User: The target is a DUF952 domain-containing protein from Bacteroidota.

Target sequence: MIYHLISEAAWNKQIHERVLKVPSLEVEGFIHCCTQQQIEGVLSRYFKGQTDLLVLAIDEHKLEAELRLEKSTNDELFPHVYGAINKGAILSVNRVGKQN

Starting nanobody, numbered sequentially along the chain: QVQLVESGGGSVQAGGSLRLSCAASGSTSSISVMGWFRQAPGKEREGVAALGVKRGKAYYADSVKGRFTVSLDNAKNTVYLQMNSLKPEDTALYYCAAIRAGWFYYGSPNAFQYWGQGTQVTVSA

Folding the sequences together gives this model.
């Protein structure tokens, strides 16, 4: 199981699309994901003070795009998805309970 | 360490053009994304454009699409922001920023690890 964090607004813009795309896919060639153990670190590092966030739970075995585990922040391995995320791989969408 | 130095700011009348430069020095080989942010008085710092160093692909804020162009000179480790058709609303302090790893959300200043000191752009009506 891997996870992607996205604003509610950005998710709602794509609610009817077959796939999820985010700006990093165009700019870097992949979508940033994390493991469950990495979620809190990602929230504090990139989403500090931000509300209205969603956590997408993704079954990596259902991904159509290539998944790579690559070194990133703090020399940790992070899951990177090299393509759009098919909605069929998204098992759940939950609101993050984090406050500003 | 990475150092970023902006230049090219100034004053221009509406409809004019400016070109900003951001020279990167130090441990630059692992920079993955370079970008431009701006902050107007009394407003939050907002993303303007970002460029993937390896892919050469750019992303632009809706407010500047078609008017601003970001480019990279790899030999000089310098990113440029060409600003055309400038409007008074573009008046702001413009910052260059860079990320070595872990860019998770486009437009978030929290994603960027290195920042320049900023260069002022003033557009008069």
């Amino acid at each position: 199981m891997i996870y992607h964090l996205i604003s509610e607004a950005a998710w709602n813009k794509q609610i009817h699309e077959r796939v999820l795309k985010v700006p990093s896919l165009e700019v870097e060639g992949f979508i940033h994901c994390c493991t469950q153990q990495q979620i809190e670190g990602v929230l504090s590092r990139y989403f500090k003070g931000q509300t209205d966030l969603l956590v997408l739970a993704i079954d990596e075995h259902k991904l159509e795009a290539e998944l790579r585990l690559e070194k990133s922040t703090n020399d940790e391995l992070f899951p990177h998805v090299y393509g759009a995320i098919n909605k069929g791989a998204i098992l759940s969408v939950n609101r993050v309970g984090k406050q500003n | 360490q990475v150092q970023l130095v902006e230049s090219g700011g100034g004053s221009v009348q509406a409809g004019g053009s400016l070109r900003l430069s951001c020279a990167a020095s130090g441990s630059t080989s692992s920079i993955s994304v370079m970008g431009w942010f701006r902050q107007a008085p009394g407003k939050e710092r907002e993303g303007v454009a970002a460029l993937g160093v390896k892919r050469g692909k750019a992303y632009y804020a809706d407010s500047v699409k078609g008017r601003f162009t970001v480019s990279l000179d790899n030999a000089k480790n310098t990113v440029y922001l060409q600003m055309n058709s400038l409007k008074p609303e573009d008046t702001a302090l413009y910052y260059c920023a860079a990320i070595r790893a872990g860019w998770f959300y486009y437009g978030s200043p929290n994603a960027f690890q290195y920042w320049g000191q900023g260069t002022q752009v003033t557009v008069s009506a």

Reply: The structures and binding effects here are all predicted from computer models, not measured.

User: Good or bad for binding: aspartate in place of the binder's Asn110?

Reply: Bad, by prediction. Asn110, in CDR3, hydrogen-bonds to the backbone of the target's Lys48, and the variant has no reliable pose. Aspartate adds a charge and cannot donate a hydrogen bond, either of which may matter.

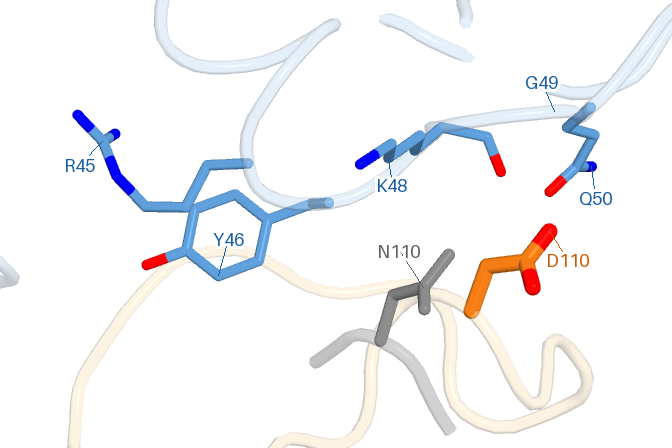
Aspartate in place of Asn110 near Tyr46 and Lys48, with the old side chain gray, the new one orange and target residues blue. The close-ups each come from a single predicted structure, whose polar contacts are dashed; the text follows the consensus of the predictions, so the two can differ.

User: I'm thinking about leucine in place of Ala58. Worth it?

Reply: Probably not; binding is predicted to fall. This CDR2 alanine only grazes the target's Val27, and the leucine variant cannot be placed with confidence, so contacts offer no explanation.

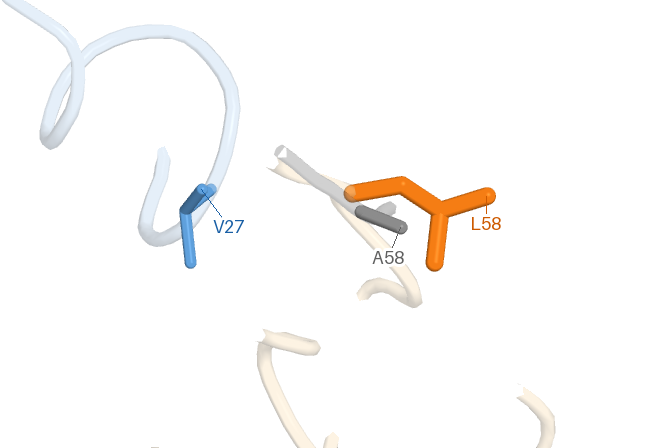
Leucine in place of Ala58, overlaid on the earlier pose near target Val27.

User: Does arginine in place of Lys57 enhance binding?

Reply: No, predicted binding is about unaltered. In CDR2, lysine brushes the target's Glu26 and Val27, while arginine packs against Glu26 and forms a salt bridge with it. The binder's Ala101 loses contact with target Ser72, however, which may offset that.

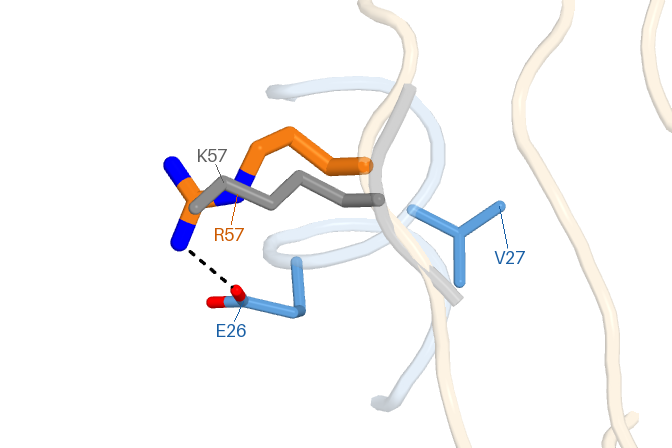
Arginine in place of Lys57, with target Glu26 and Val27.

User: Is tyrosine in place of Arg55 an improvement over the reference, the best design so far?

Reply: No, it's a predicted setback. Arg55 in CDR2 hydrogen-bonds to the target's Glu26 backbone and lies against Glu28 and Gly29. Tyrosine yields no dependable pose. A long, positive side chain plausibly suits this acidic stretch better than a rigid ring.

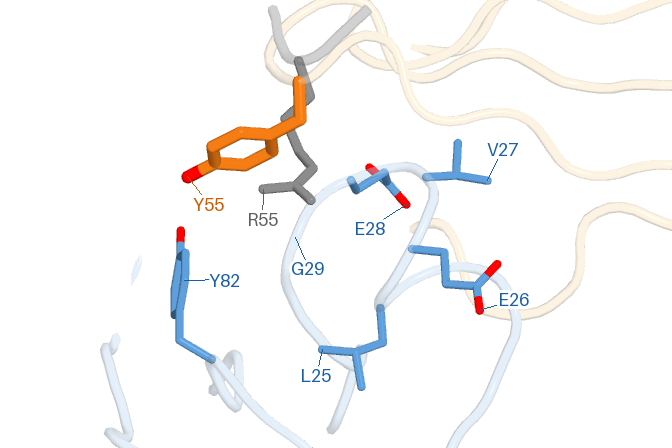
Tyrosine in place of Arg55, with target Glu26, Glu28 and Gly29.

User: Suppose someone swapped in asparagine for Ser108, leucine for Asn110 and serine for Ala111. Would that be an upgrade?

Reply: Yes, a predicted upgrade, and this becomes the reference. These CDR3 mutations surround the target's Tyr46. Asn108 hydrogen-bonds to its backbone, which serine hardly reached. Leu110 gives up the bond to Lys48 and packs on Tyr46, while Ser111 loosens alanine's contact there.

Elsewhere, the binder's Phe104 gains packing on target Pro23 and Val27 and a backbone hydrogen bond to His32, while Ala101 leaves Ser72. No single mutation can be given the credit.

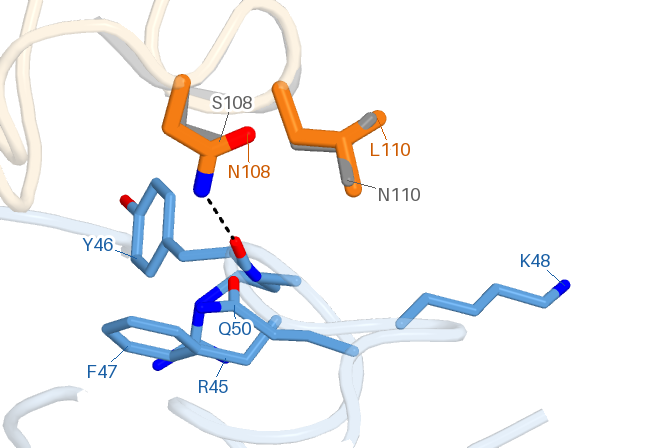
Asparagine in place of Ser108 and leucine in place of Asn110, with target Tyr46 and Lys48.

User: Good or bad: leucine in place of Gly52, proline in place of Tyr59 and arginine in place of Leu110?

Reply: Bad, with a large predicted loss. In the reference, CDR2's Gly52 skims the target's Val27, Tyr59 rests on Pro23, and Leu110 rests on Tyr46. The variant has no trustworthy pose. Crowding, a strained backbone or lost packing could each contribute, but this step cannot separate them.

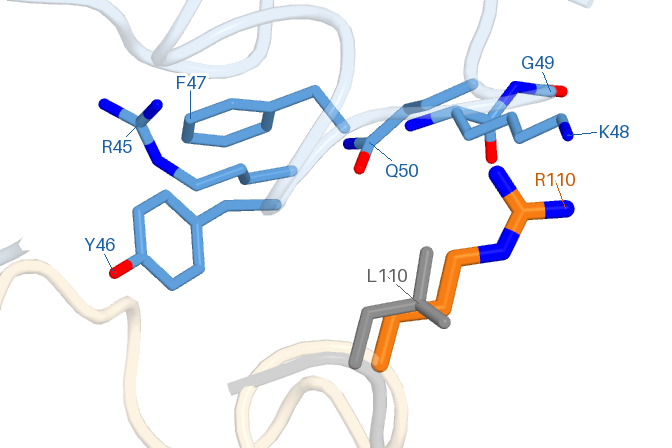
Arginine in place of Leu110, overlaid on the earlier pose near target Tyr46 and Lys48.

User: What about arginine in place of Leu51? Worth it?

Reply: Probably not; binding is predicted to fall sharply. Leu51 in CDR2 has only glancing contact with the target's Val27, and arginine leaves the pose uncertain. A charge may be poorly tolerated where a hydrophobic side chain supports the loop.

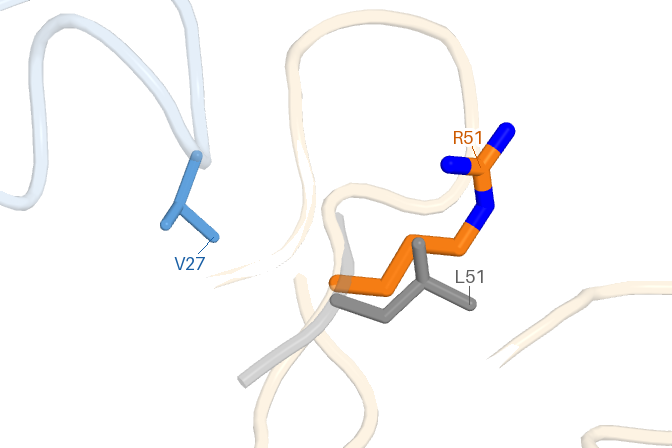
Arginine in place of Leu51, with target Val27.

User: Does lysine in place of Gly52 enhance binding?

Reply: No, it greatly reduces predicted binding, and no convincing pose emerges. Glycine sits at the edge of the target's Val27, perhaps with no room for a side chain, even one whose charge complements nearby Glu28.

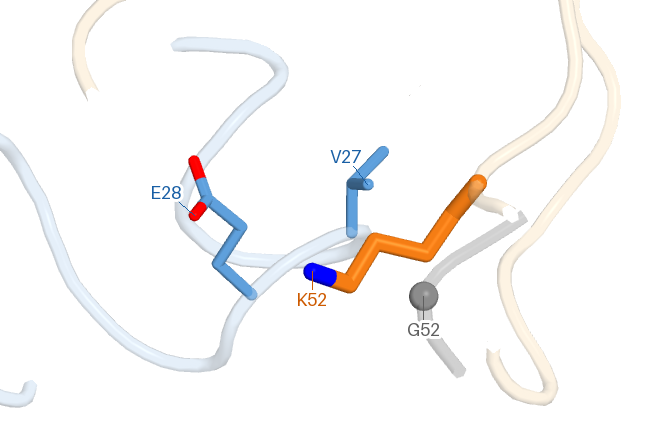
Lysine in place of Gly52, with target Val27 and Glu28.

User: Is phenylalanine in place of Tyr106 an improvement over the reference?

Reply: Yes, a large predicted improvement, and it is carried forward. Both rings pack from CDR3 onto the target's Pro23, so the difference is just a hydroxyl. The binder's Trp103 also gains contact with target Phe78, and Tyr105 with Tyr46. A wholly nonpolar ring may let the loop settle better against the proline.

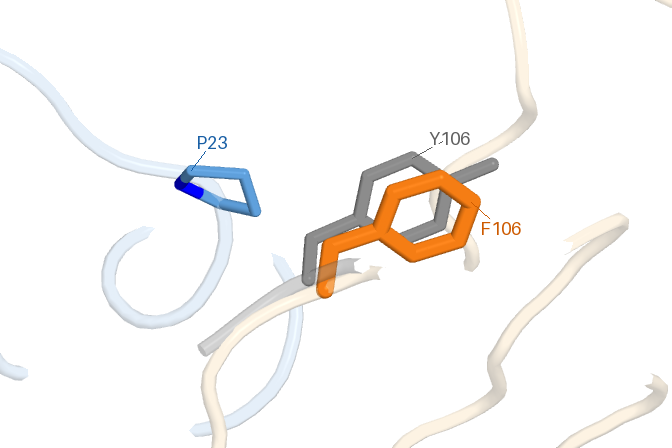
Phenylalanine in place of Tyr106, with target Pro23.

User: Suppose someone put tyrosine in place of Leu51. An upgrade?

Reply: Yes, an upgrade in predicted binding, and the new reference. Like leucine, tyrosine scarcely meets the target's Val27, so the effect looks indirect. In CDR3, Gly102 gains a backbone hydrogen bond to target Ser72, and Trp103 picks up His4 and Leu5 while leaving Phe78. Tyr105 loses its contact with target Tyr46. An uncharged ring may support the loops in a way arginine cannot.

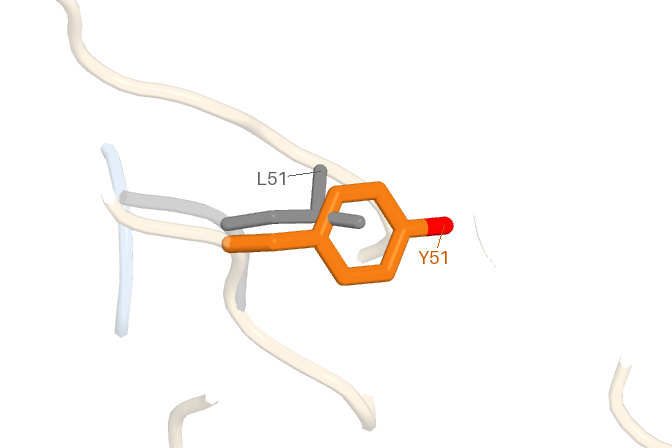
Tyrosine in place of Leu51, with no target residue close enough to be drawn.

User: Good or bad: glutamine in place of Arg55?

Reply: Bad, the models suggest. Glutamine keeps the packing on the target's Glu28 and Gly29, adds Val27, and hydrogen-bonds to the backbone of Glu28 instead of Glu26. Since it still fits, the loss may reflect the missing positive charge or arginine's longer reach.

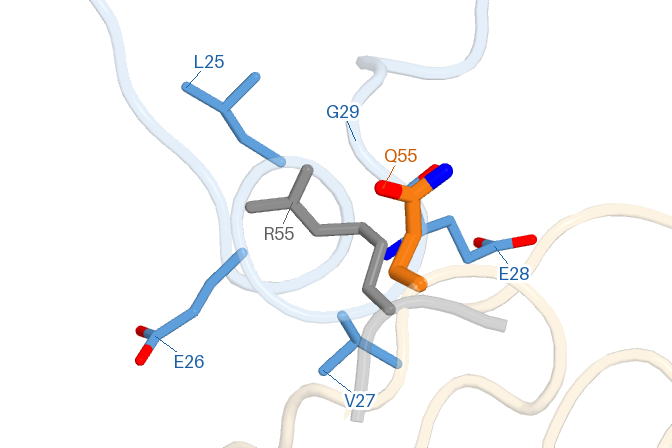
Glutamine in place of Arg55, with target Glu26 through Gly29.

User: I'm considering valine in place of Tyr105. Worth it?

Reply: Probably, yes. A gain in binding is predicted, and valine joins the reference. This CDR3 tyrosine packs on the target's Phe47 and hydrogen-bonds to Ser7's backbone and side chain. Valine keeps only the Phe47 contact, and the binder's Trp103 loses a backbone hydrogen bond to target Tyr46. Those losses don't explain a gain, though a compact hydrophobic group may fit more easily.

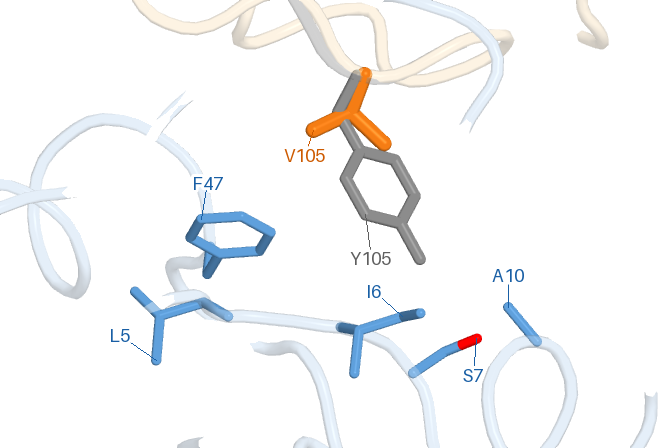
Valine in place of Tyr105, with target Ser7 and Phe47.

User: Does arginine in place of Phe106 enhance binding?

Reply: No, predicted binding drops steeply. Arginine still lies against the target's Pro23, but the binder's Phe104 loses contact with Glu28. Together with the tyrosine comparison, this suggests that the position prefers a nonpolar surface to a polar or charged tip.

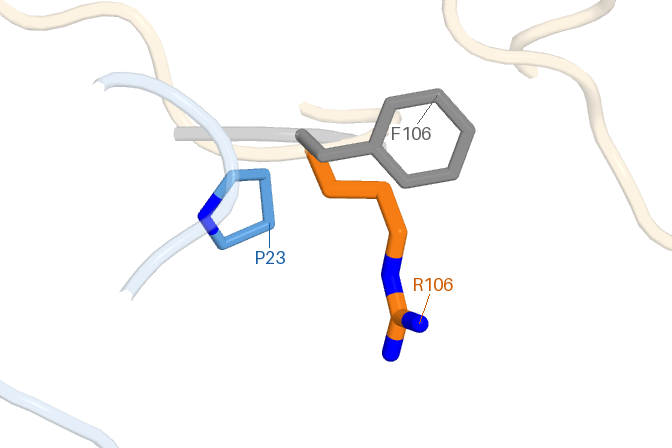
Arginine in place of Phe106, with target Pro23.

User: Take glycine in place of Ala50, histidine in place of Arg55 and arginine in place of Lys57. An improvement over the reference?

Reply: No, a step backward in the predictions. Position 50 remains marginal to the target's Val27. His55 packs on Glu28 and bonds to its backbone, but loses arginine's contacts with Glu26 and Gly29. Lys57 now packs on Glu26 in the reference, whereas Arg57 only brushes it and Val27. CDR2's hold seems looser, though no mutation can be blamed alone.

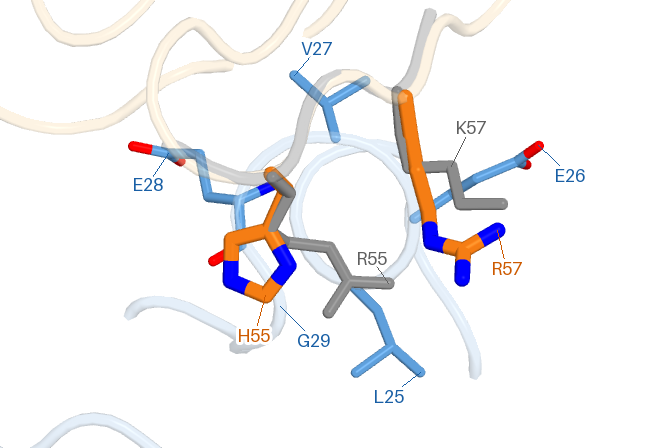
Histidine in place of Arg55 and arginine in place of Lys57, with target Glu26 through Gly29.

User: Suppose valine went in place of Gly52. Would that be an upgrade?

Reply: No, a large predicted downgrade. Glycine's light touch on the target's Val27 gives way to an unresolved pose. With lysine and valine each unfavorable alone, the position probably needs glycine's small size or backbone flexibility.

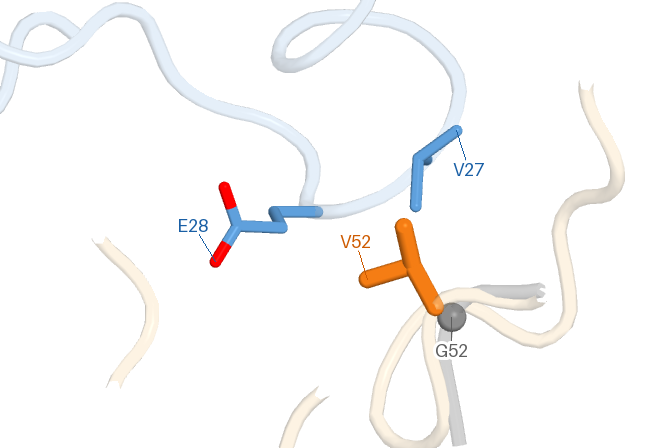
Valine in place of Gly52, overlaid on the earlier pose near target Val27 and Glu28.

User: Good or bad: methionine in place of Leu110?

Reply: Neither, as modelled, so leucine stays. Methionine keeps the packing on the target's Tyr46 and also reaches Lys48. Either hydrophobic side chain seems to cover the tyrosine adequately.

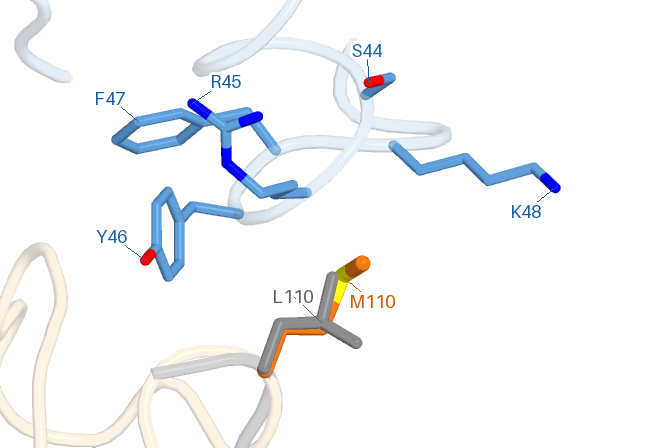
Methionine in place of Leu110, with target Tyr46 and Lys48.

User: How about serine in place of Phe104? Worth it?

Reply: Probably not; weaker binding is expected. This CDR3 ring packs on the target's Pro23, Ser24, Val27 and Glu28. Serine keeps the backbone bond to His32 and adds hydrogen bonds to Glu28 and His32, while the binder's Trp103 regains its backbone bond to Tyr46. These polar contacts apparently cannot replace the ring's broad packing.

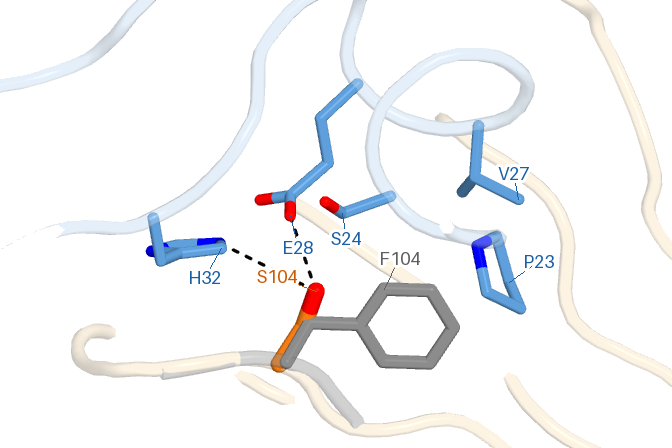
Serine in place of Phe104, with target Pro23, Ser24, Val27, Glu28 and His32.

User: Which design comes out best overall?

Reply: The one carrying Tyr51, Val105, Phe106, Asn108, Leu110 and Ser111. It is predicted to bind far better than the start, with a confidently modelled interface.

Its sequence is: QVQLVESGGGSVQAGGSLRLSCAASGSTSSISVMGWFRQAPGKEREGVAAYGVKRGKAYYADSVKGRFTVSLDNAKNTVYLQMNSLKPEDTALYYCAAIRAGWFVFGNPLSFQYWGQGTQVTVSA

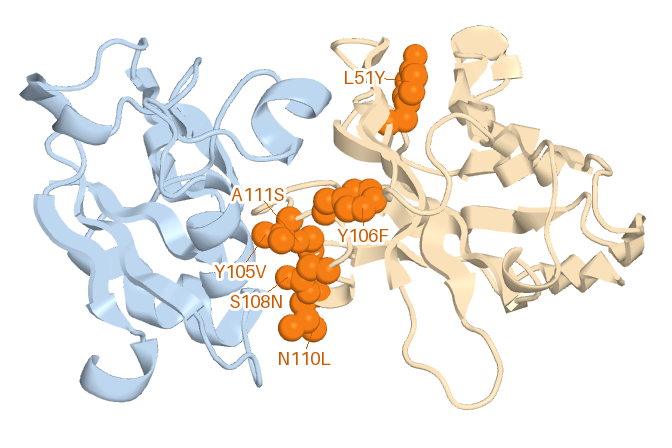
The final complex, with the target pale blue, the binder pale orange and side chains that differ from the start as orange spheres.

User: What does this target want from a binder?

Reply: The predictions favor a largely hydrophobic CDR3. Trp103, never varied here, sits among the target's His4, Leu5, His32, Cys33, Cys34, Val42, Tyr46 and Phe47. Beside it, they favor phenylalanine at 104 against the helix spanning Pro23 to Glu28, valine at 105 against Phe47, and phenylalanine at 106 on Pro23. Leucine or methionine at 110 covers target Tyr46, while Asn108 bonds to that residue's backbone and Gly102 to Ser72.

In CDR2, they favor arginine at 55 by the target's Glu26 and Glu28, glycine at 52 and tyrosine at 51. The binder's Lys57, Tyr59 and Val33, the last in CDR1, add packing along the same target helix.

They argue against adding a side chain at 52, leucine at 58, arginine at 51 or 106, aspartate at 110, and replacing Arg55. Extra hydrogen bonds or a salt bridge bring no assured gain in predicted binding, especially when they cost hydrophobic packing.